The starting design is an antibody Fv modelled against a largely helical face of a DUF3263 domain-containing protein from an unclassified Rhodococcus. Every structure and every verdict on binding here comes from computation, with no experiment behind it.

Target: MRNSTEDAMLLDFAAQWEPYGGPEASEIFLRFGIGRGEFRARVHRALIRTGAVDMDINVYRSLLRYATG

Starting design: VH: EVQLVESGGGLVQPDGSLRLSCAVSGYSVSSIPLLNWIRQTPGKGLEWVASVYGASNTHYNPSVKGRITISRDGSKNTFYLQMNSLRAEDTAVYYCAKVLRSPSGIALDVWGQGTLVTVSS VL: DIQLTQSPSSLSASVGDRVTITCRASKSLKLVSLNYLNWYQQKPGRAPKLLIYAASTLQSGVPSRFSGSGSGTDFTLTISSLQPEDFATYYCQQSAGTHWTFGQGTKVEIK

A model of the two together, with the target as the first chain:
């Protein structure tokens, strides 16, 4: 498993908006050119690649909940 | 150029009500994901009051919850702070502010000039 | 609530001095790789002005003598060579959740 700058950017974007219920579909499209469903799937795959290593467990749980909910 | 202009401040009696407006120009209020009110007093400094995310996802400082409502009106390119049951501690300069549009953080890049609310004793 | 404590509360300095201001958070402001700590400058009678966001990113139009550093709970704003227009009050602010808080401010005065 390896970290990437793109995974971190994706996870940070999801993490900063997750307390608000996740980023709005328009913001996701503007930044990534994809829909909300694909964005959640990408967050999930990034979490699998990075795991909880060096991430606060509560942040990790919040992102996992967002990605799978 | 994006500008925010507050209005509606003034002197109000305790337990009174007041509605503050924040007119947005140079940008659509519907394109700003998070709209915010911040207030400032000499004693408490800067204090976050309320935010609205998207159309109706509202968040309030516990100190004002139940007395204050934030809302937006895209047709007037404006958002509001309705303040009820006002108390002396609500006396402050009220700023509206928007978040910058960046993948790398949440910060308030444009602020209005502020409007003074004074709650008389 | 996440408490932010700035040090010092005030300082006196001369034009050309290097100034450092610290902000300590009661809880880590790092979510994944970014630290959600911002710095603002405020002059009397004016609204705050954003200087630094995400701990170290300089806002557009802000002079390069301003810089931010730190991670987790400890953050620093540095002014490398103080100019006459830099005498102001500086605030840190956290946006690591929905309930934002500000530091108490650091007033930078002319010596």
């Amino acid at each position: 498993m390896r970290n990437s700058t793109e995974d971190a950017m994706l996870l940070d974007f999801a993490a900063q908006w997750e307390p608000y219920g996740g980023p709005e579909a328009s913001e996701i499209f503007l930044r990534f050119g994809i829909g909300r469903g694909e964005f959640r799937a990408r967050v999930h795959r990034a979490l699998i690649r990075t795991g909880a290593v060096d991430m606060d467990i509560n942040v990790y749980r919040s992102l996992l909940r967002y990605a799978t909910g | 150029e994006v500008q925010l202009v507050e209005s509606g401040g003034g002197l109000v009696q305790p337990d009174g009500s007041l509605r503050l407006s924040c007119a947005v120009s140079g940008y659509s209020v519907s394109s700003i994901p998070l709209l915010n009110w911040i207030r400032q007093t000499p004693g408490k400094g800067l204090e976050w009051v309320a935010s609205v995310y998207g159309a109706s996802n509202t968040h309030y400082n516990p100190s004002v919850k139940g007395r204050i409502t934030i809302s937006r009106d895209g047709s007037k390119n404006t958002f509001y702070l309705q303040m009820n049951s006002l108390r002396a501690e609500d006396t402050a300069v009220y700023y509206c502010a928007k978040v910058l549009r960046s993948p790398s953080g949440i910060a308030l890049d444009v602020w209005g000039q502020g409007t003074l609310v004074t709650v008389s004793s | 609530d996440i408490q932010l404590t700035q040090s010092p509360s005030s300082l006196s300095a001369s034009v050309g001095d290097r100034v450092t201001i610290t902000c300590r958070a009661s809880k880590s402001l790092k979510l994944v790789s970014l630290n959600y700590l911002n710095w603002y400058q405020q002059k009397p009678g004016r609204a705050p002005k954003l200087l630094i966001y995400a701990a170290s990113t300089l806002q557009s139009g802000v002079p390069s003598r301003f810089s931010g550093s730190g991670s987790g709970t400890d953050f620093t704003l540095t002014i490398s060579s103080l100019q006459p227009e830099d005498f102001a009050t500086y605030y840190c602010q956290q946006s690591a959740g929905t309930h934002w808080t500000f530091g108490q401010g650091t007033k930078v005065e002319i010596k």

Numbering is sequential along each chain, and residues without a heavy-chain or light-chain label belong to the target. The heavy-chain loops cover W17 and Y20 and reach Q16, E27 and R31, while light-chain CDR-L1 gathers hydrogen bonds around D12. Each mutant is compared with the parent, the best design so far.

Problem: Heavy-chain S31 grazes E27, heavy-chain H59 rests on Y20, and light-chain L34 meets D12 through packing and a backbone hydrogen bond. What follows from heavy-chain S31A/H59Q with light-chain L34G?

Solution: The mutant comes out far behind in the prediction, with no reliable pose. Glycine may loosen the loop around D12, but the three effects cannot be separated.

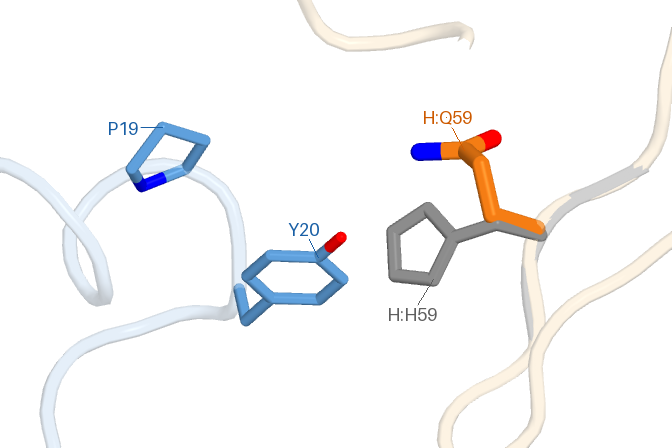
Heavy-chain H59Q is overlaid on the parent's pose near P19 and Y20, with the old side chain gray, the new one orange and target residues blue. Each close-up shows one of several predicted models, with close polar atoms joined by dashes; the description keeps to bonds found in a majority of the models.

Problem: The backbones of heavy-chain G105 and light-chain L34 hydrogen-bond to Q16 and D12 respectively, and light-chain L31 touches A15. How does heavy-chain G105S with light-chain L31Y/L34V fare?

Solution: It falls far behind in the prediction. No dependable pose emerges, so contacts cannot explain the loss.

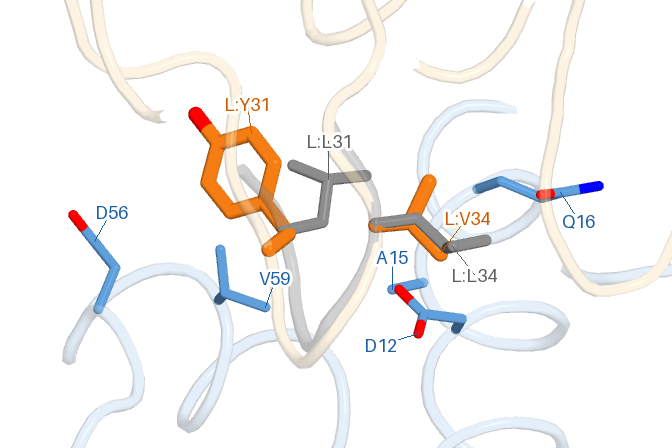
Light-chain L31Y/L34V is overlaid on the parent's pose near D12, A15 and Q16.

Problem: Light-chain S33 hydrogen-bonds to D12 through both backbone and side chain. What does light-chain S33T do?

Solution: It comes out ahead in the prediction and becomes the parent. Threonine keeps both bonds and adds packing against D12, although light-chain Y36 loses its bond to that residue's backbone. The extra methyl probably improves the fit while preserving the hydroxyl.

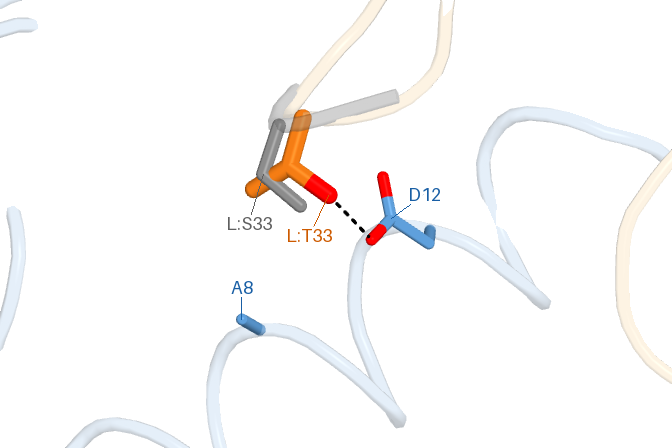
Light-chain S33T is shown with A8 and D12.

Problem: Heavy-chain H59 touches Y20, heavy-chain S102 has no steady contact, and heavy-chain I106 lies against Q16 and W17. What about heavy-chain H59Y/S102G/I106L?

Solution: The prediction is about level, so the parent stays. Tyrosine still touches Y20, glycine's backbone bonds to Q16, and leucine adds Y20 to its contacts. Lost hydrogen bonds, from heavy-chain N57 to Y20 and light-chain Y36 to Q16, may offset these gains.

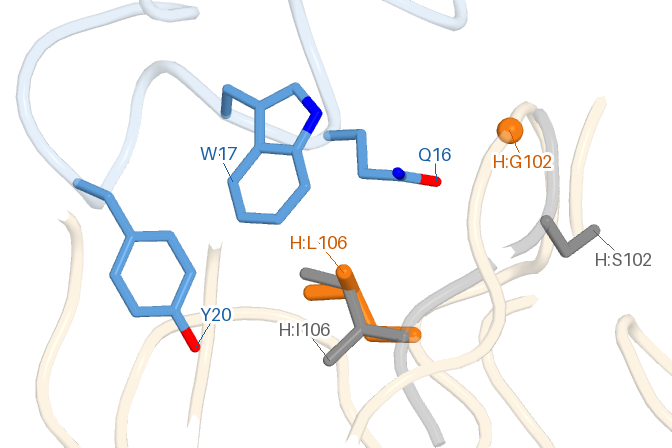
Heavy-chain S102G/I106L is shown with Q16, W17 and Y20.

Problem: Heavy-chain Y53 lies against W17, Y20 and E24 and bonds to the G22 and E24 backbones. Heavy-chain G54 grazes E24, and light-chain V32 sits among L11, D12 and M55. How does heavy-chain Y53F/G54N with light-chain V32Q compare?

Solution: This mutant lands far behind in the prediction and cannot be placed with confidence. Polar glutamine may suit the greasy L11 and M55 poorly, though it is not tested alone.

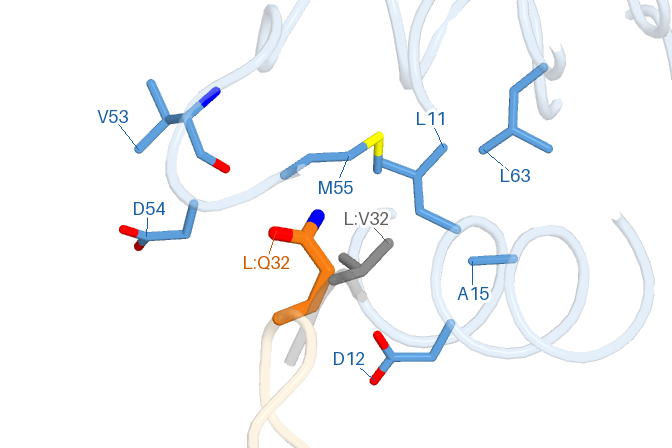
Light-chain V32Q is shown with L11, D12 and M55.

Problem: Heavy-chain Y53 spans W17, Y20 and E24, light-chain V32 touches L11, D12 and M55, and light-chain T98 rests on P19 and Y20. What comes of heavy-chain Y53D with light-chain V32I/T98S?

Solution: The prediction puts it far behind. Isoleucine adds A8, but aspartate keeps only Y20, serine has no steady contact, and heavy-chain N57 loses its bond. Thinner packing around Y20 and a negative charge near E24 are plausible causes.

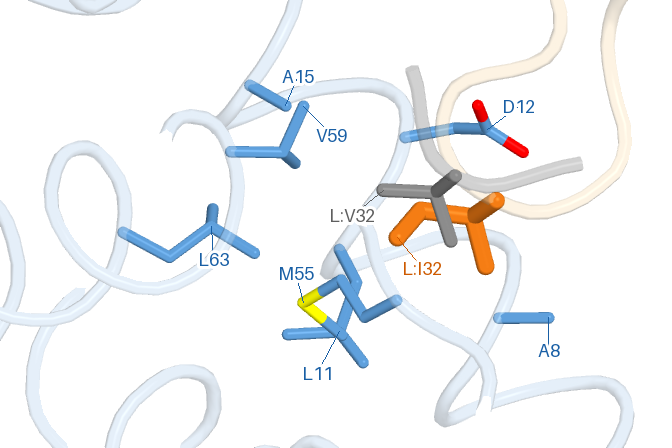
Light-chain V32I is shown with A8, L11, D12 and M55.

Problem: Light-chain Y36 leans on and bonds to Q16, while light-chain V32 and T98 cover the L11 and P19 patches respectively. Where does light-chain V32H/Y36Q/T98F land?

Solution: It trails far behind in the prediction. Histidine reaches A8, L11 and M55, and phenylalanine keeps P19 and Y20, but glutamine only brushes Q16. That is the most visible loss, though it need not be the cause.

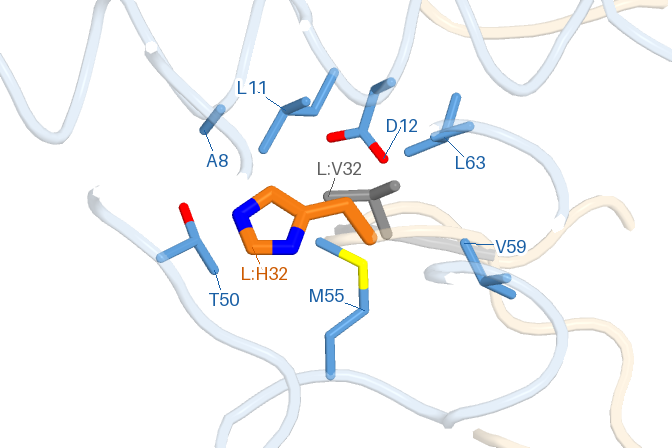
Light-chain V32H is shown with A8, L11, D12 and M55.

Problem: Heavy-chain L34 nestles against W17 and Y20. What happens with heavy-chain L34N?

Solution: This one mutation leaves the design far behind in the prediction, without a reliable pose. Asparagine is close to leucine in size but polar, which suggests that these two rings need a hydrophobic partner.

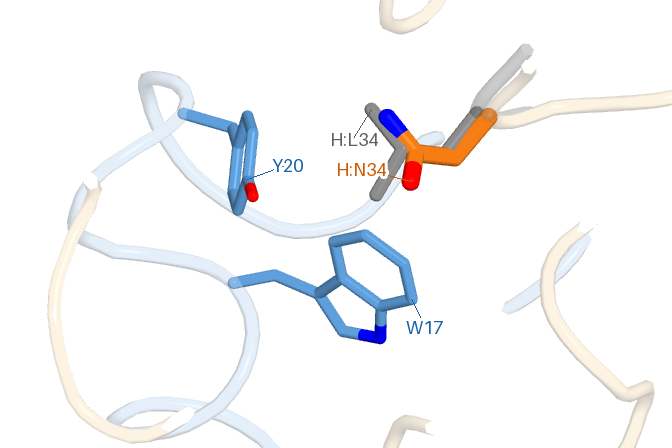
Heavy-chain L34N is overlaid on the parent's pose beside W17 and Y20.

Problem: Heavy-chain S104 grazes Q16, light-chain V32 meets L11, D12 and M55, and light-chain T98 touches P19 and Y20. How does heavy-chain S104E with light-chain V32N/T98F do?

Solution: It comes out far behind in the prediction, and its pose is uncertain. A polar amide beside L11 and M55 is again a suspect, as is the bulky ring beside P19.

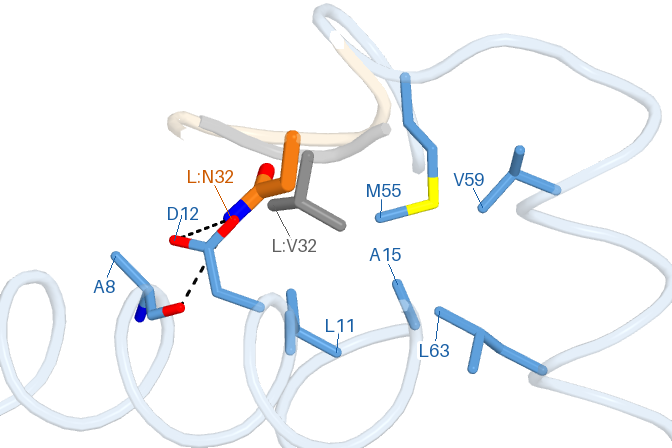
Light-chain V32N is shown with L11, D12 and M55.

Problem: Heavy-chain L34 contacts W17 and Y20, heavy-chain I106 contacts Q16 and W17, and light-chain L34 contacts D12. What results from heavy-chain L34F/I106V with light-chain L34H?

Solution: The mutant drops far behind in the prediction, with no trustworthy pose. Reshaping three packing side chains at once may spoil the fit.

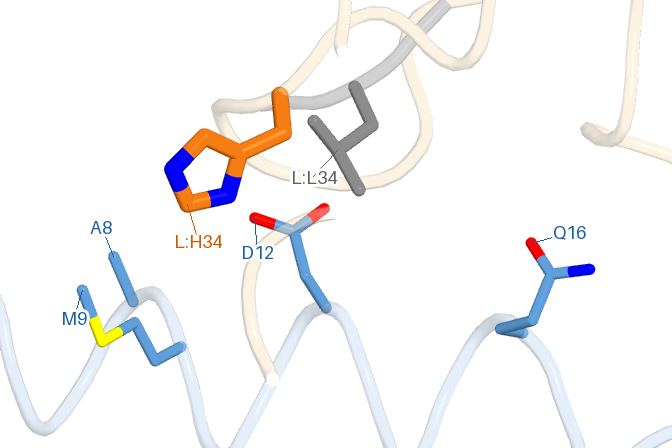
Light-chain L34H is shown with A8, M9, D12 and Q16.

Problem: In CDR-H3, heavy-chain S102 has no steady partner, heavy-chain P103 rests on R31, and heavy-chain S104 grazes Q16. What does heavy-chain S102G/P103G/S104I bring?

Solution: It moves ahead in the prediction and is carried forward. The glycine backbones bond to E27 and Q16 respectively, and isoleucine settles against M9, F13 and R31, although heavy-chain R101 loses its salt bridge to E27. Without proline the loop may place its backbone better, but no mutation can take sole credit.

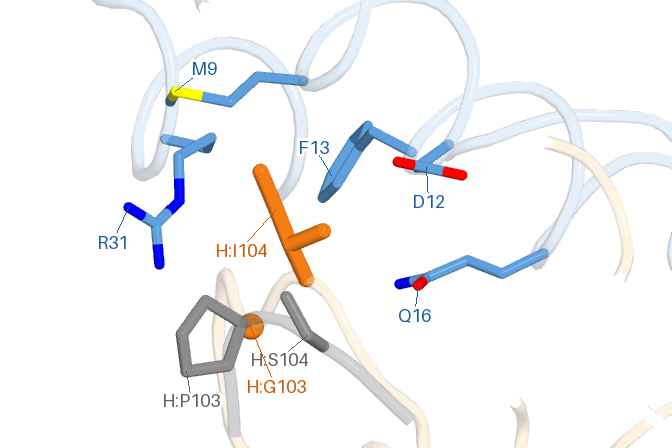
Heavy-chain P103G/S104I is shown with M9, F13, Q16 and R31.

Problem: Heavy-chain P33 touches W17 and E27, heavy-chain L34 touches W17 and Y20, and light-chain T98 touches P19 and Y20. What about heavy-chain P33K/L34R with light-chain T98F?

Solution: The prediction places it far behind. Lysine keeps only E27, arginine still lies on both rings, and phenylalanine touches P19 while its backbone bonds to Y20. Heavy-chain Y53 and N57 lose their bonds to the target backbone, suggesting that the larger side chains displace CDR-H2.

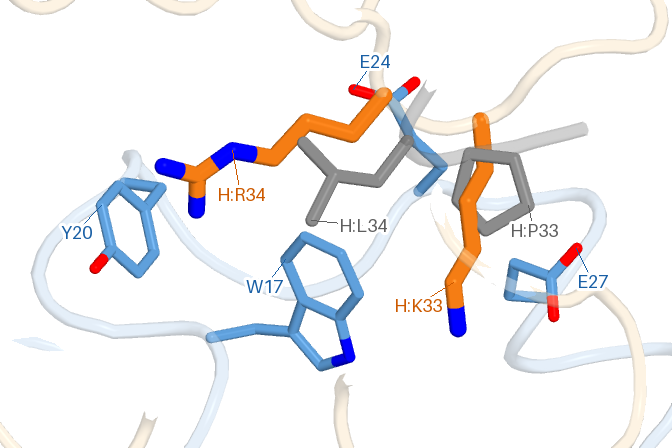
Heavy-chain P33K/L34R is shown with W17, Y20, E24 and E27.

Problem: Light-chain V32 sits against L11, D12 and M55. How does light-chain V32F fare?

Solution: It roughly ties in the prediction and is not kept. The ring retains those contacts and adds A8 and T50, so this patch seems to accept extra hydrophobic bulk without rewarding it.

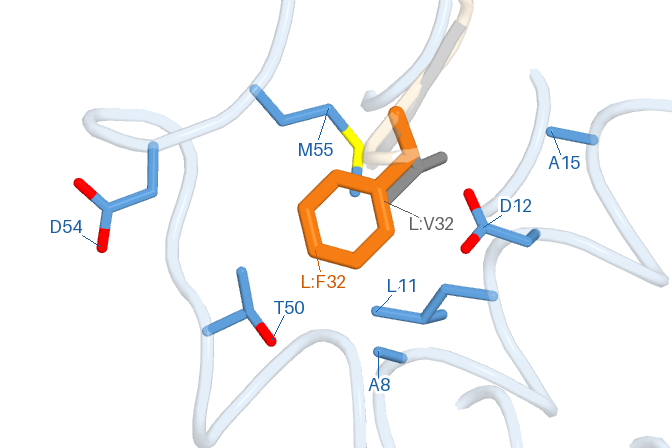
Light-chain V32F is shown with A8, L11, D12, T50 and M55.

Problem: Heavy-chain I104 covers M9, F13 and R31, light-chain L31 touches A15, and light-chain Y36 bonds to D12 and Q16. What follows from heavy-chain I104A with light-chain L31S/Y36Q?

Solution: The prediction hardly moves, and the parent stays. All three new residues only skim the target, while heavy-chain R101 regains its salt bridge to E27. Either that compensates, or the replaced side chains matter less than their contacts suggest.

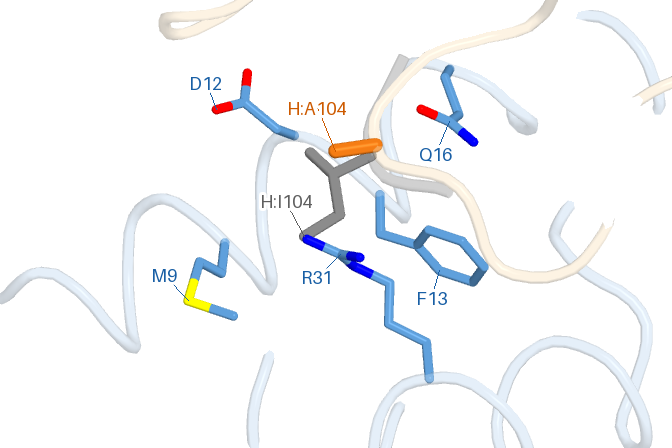
Heavy-chain I104A is shown with M9, F13, Q16 and R31.

Problem: Heavy-chain Y53 bonds to G22 and E24, the backbone of heavy-chain G103 bonds to Q16, and light-chain V32 meets L11, D12 and M55. Where does heavy-chain Y53F/G103K with light-chain V32L land?

Solution: It runs about even in the prediction, leaving the parent in place. Phenylalanine keeps the packing without the bonds, lysine keeps the backbone bond, and leucine adds A15 and V59. Light-chain L34 and Y36 lose bonds to D12. The hydroxyl of heavy-chain Y53 appears dispensable in this combination.

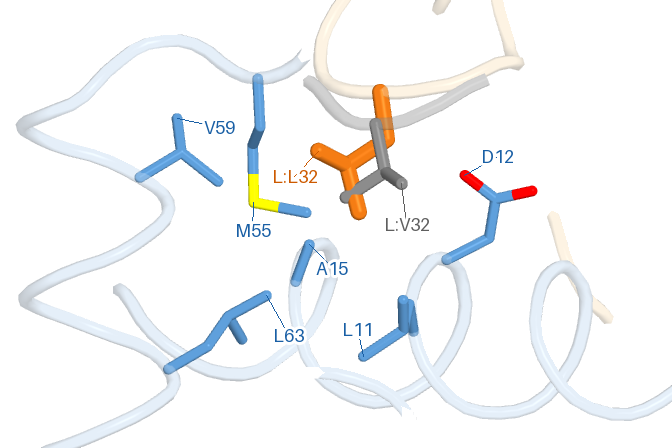
Light-chain V32L is shown with L11, D12, A15, M55 and V59.

Problem: Heavy-chain Y53 spans W17, Y20 and E24, heavy-chain N57 bonds to the Y20 backbone, and heavy-chain G105 bonds to Q16. What does heavy-chain Y53A/N57S/G105S do?

Solution: It comes out about level in the prediction and is not adopted. Alanine keeps only Y20, the serines make glancing contact, and heavy-chain I104 leaves M9 and F13. Rearrangement may compensate: heavy-chain V99 reaches W17, heavy-chain R101 pairs with E27, and the backbone of heavy-chain I104 takes over the Q16 bond from heavy-chain G103.

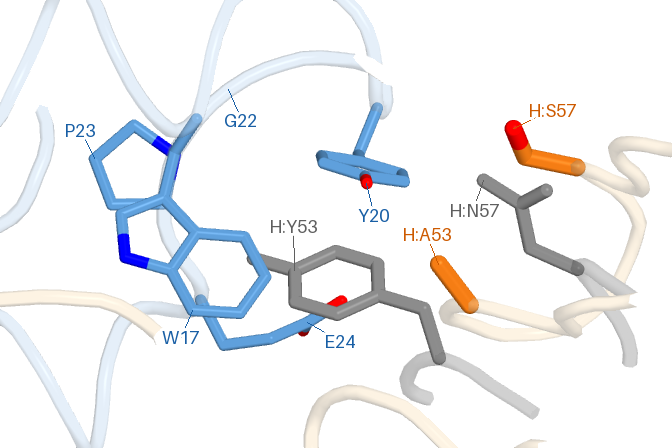
Heavy-chain Y53A/N57S is shown with W17, Y20, G22 and E24.

Problem: Heavy-chain G103 bonds to Q16, light-chain K30 has no steady contact, and light-chain L34 rests on and bonds to D12. How does heavy-chain G103S with light-chain K30R/L34F compare?

Solution: This mutant comes out ahead in the prediction and becomes the parent. Serine keeps the backbone bond, arginine brushes D54, and phenylalanine holds D12 while extending over A8 and M9. Heavy-chain R101 regains its salt bridge, and light-chain V32 its backbone bond to D12. The ring's broader packing is a plausible contributor, though it is not isolated.

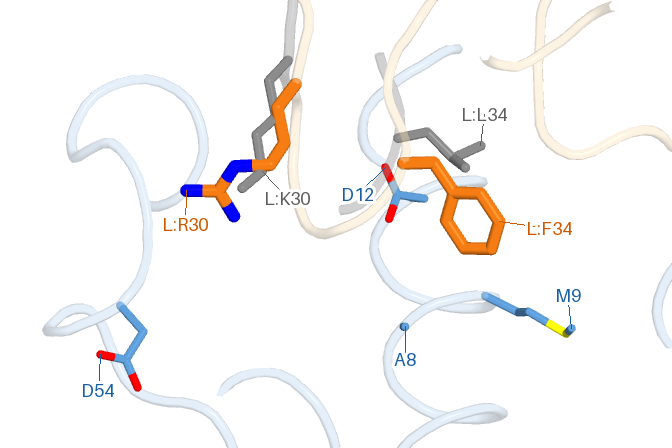
Light-chain K30R/L34F is shown with A8, M9, D12 and D54.

That mutant is the best overall, far ahead of the starting design in the prediction and with a confidently modelled interface. Relative to the start, it carries heavy-chain S102G/P103S/S104I and light-chain K30R/S33T/L34F.

Final design: VH: EVQLVESGGGLVQPDGSLRLSCAVSGYSVSSIPLLNWIRQTPGKGLEWVASVYGASNTHYNPSVKGRITISRDGSKNTFYLQMNSLRAEDTAVYYCAKVLRGSIGIALDVWGQGTLVTVSS VL: DIQLTQSPSSLSASVGDRVTITCRASKSLRLVTFNYLNWYQQKPGRAPKLLIYAASTLQSGVPSRFSGSGSGTDFTLTISSLQPEDFATYYCQQSAGTHWTFGQGTKVEIK

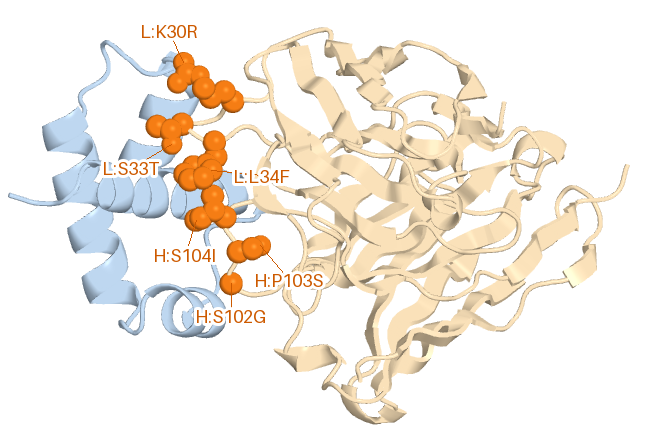
The final complex shows the target in pale blue, the binder in pale orange and the side chains that differ from the start as orange spheres.

The predictions favor a binder that covers W17 and Y20, surrounds D12 with hydrogen bonds, and offers CDR-H3 backbone to Q16 and E27. The clearest evidence, from single mutations, supports hydrophobic leucine at heavy-chain 34 and threonine, with its hydroxyl and methyl, at light-chain 33. Light-chain 32 suits valine, leucine or phenylalanine against L11 and M55. Combined mutations support phenylalanine at light-chain 34 and a proline-free heavy-chain 102 to 104, with two small residues followed by isoleucine. Heavy-chain Y53 and I104 and light-chain Y36 make extensive contacts, yet each can shrink in some combination without a predicted cost.

Above all, the predictions argue against a polar residue at heavy-chain 34. They also disfavor, though only in combinations, bulky or charged replacements there, polar residues at light-chain 32, aspartate at heavy-chain 53, phenylalanine at light-chain 98, and glycine, valine or histidine at light-chain 34.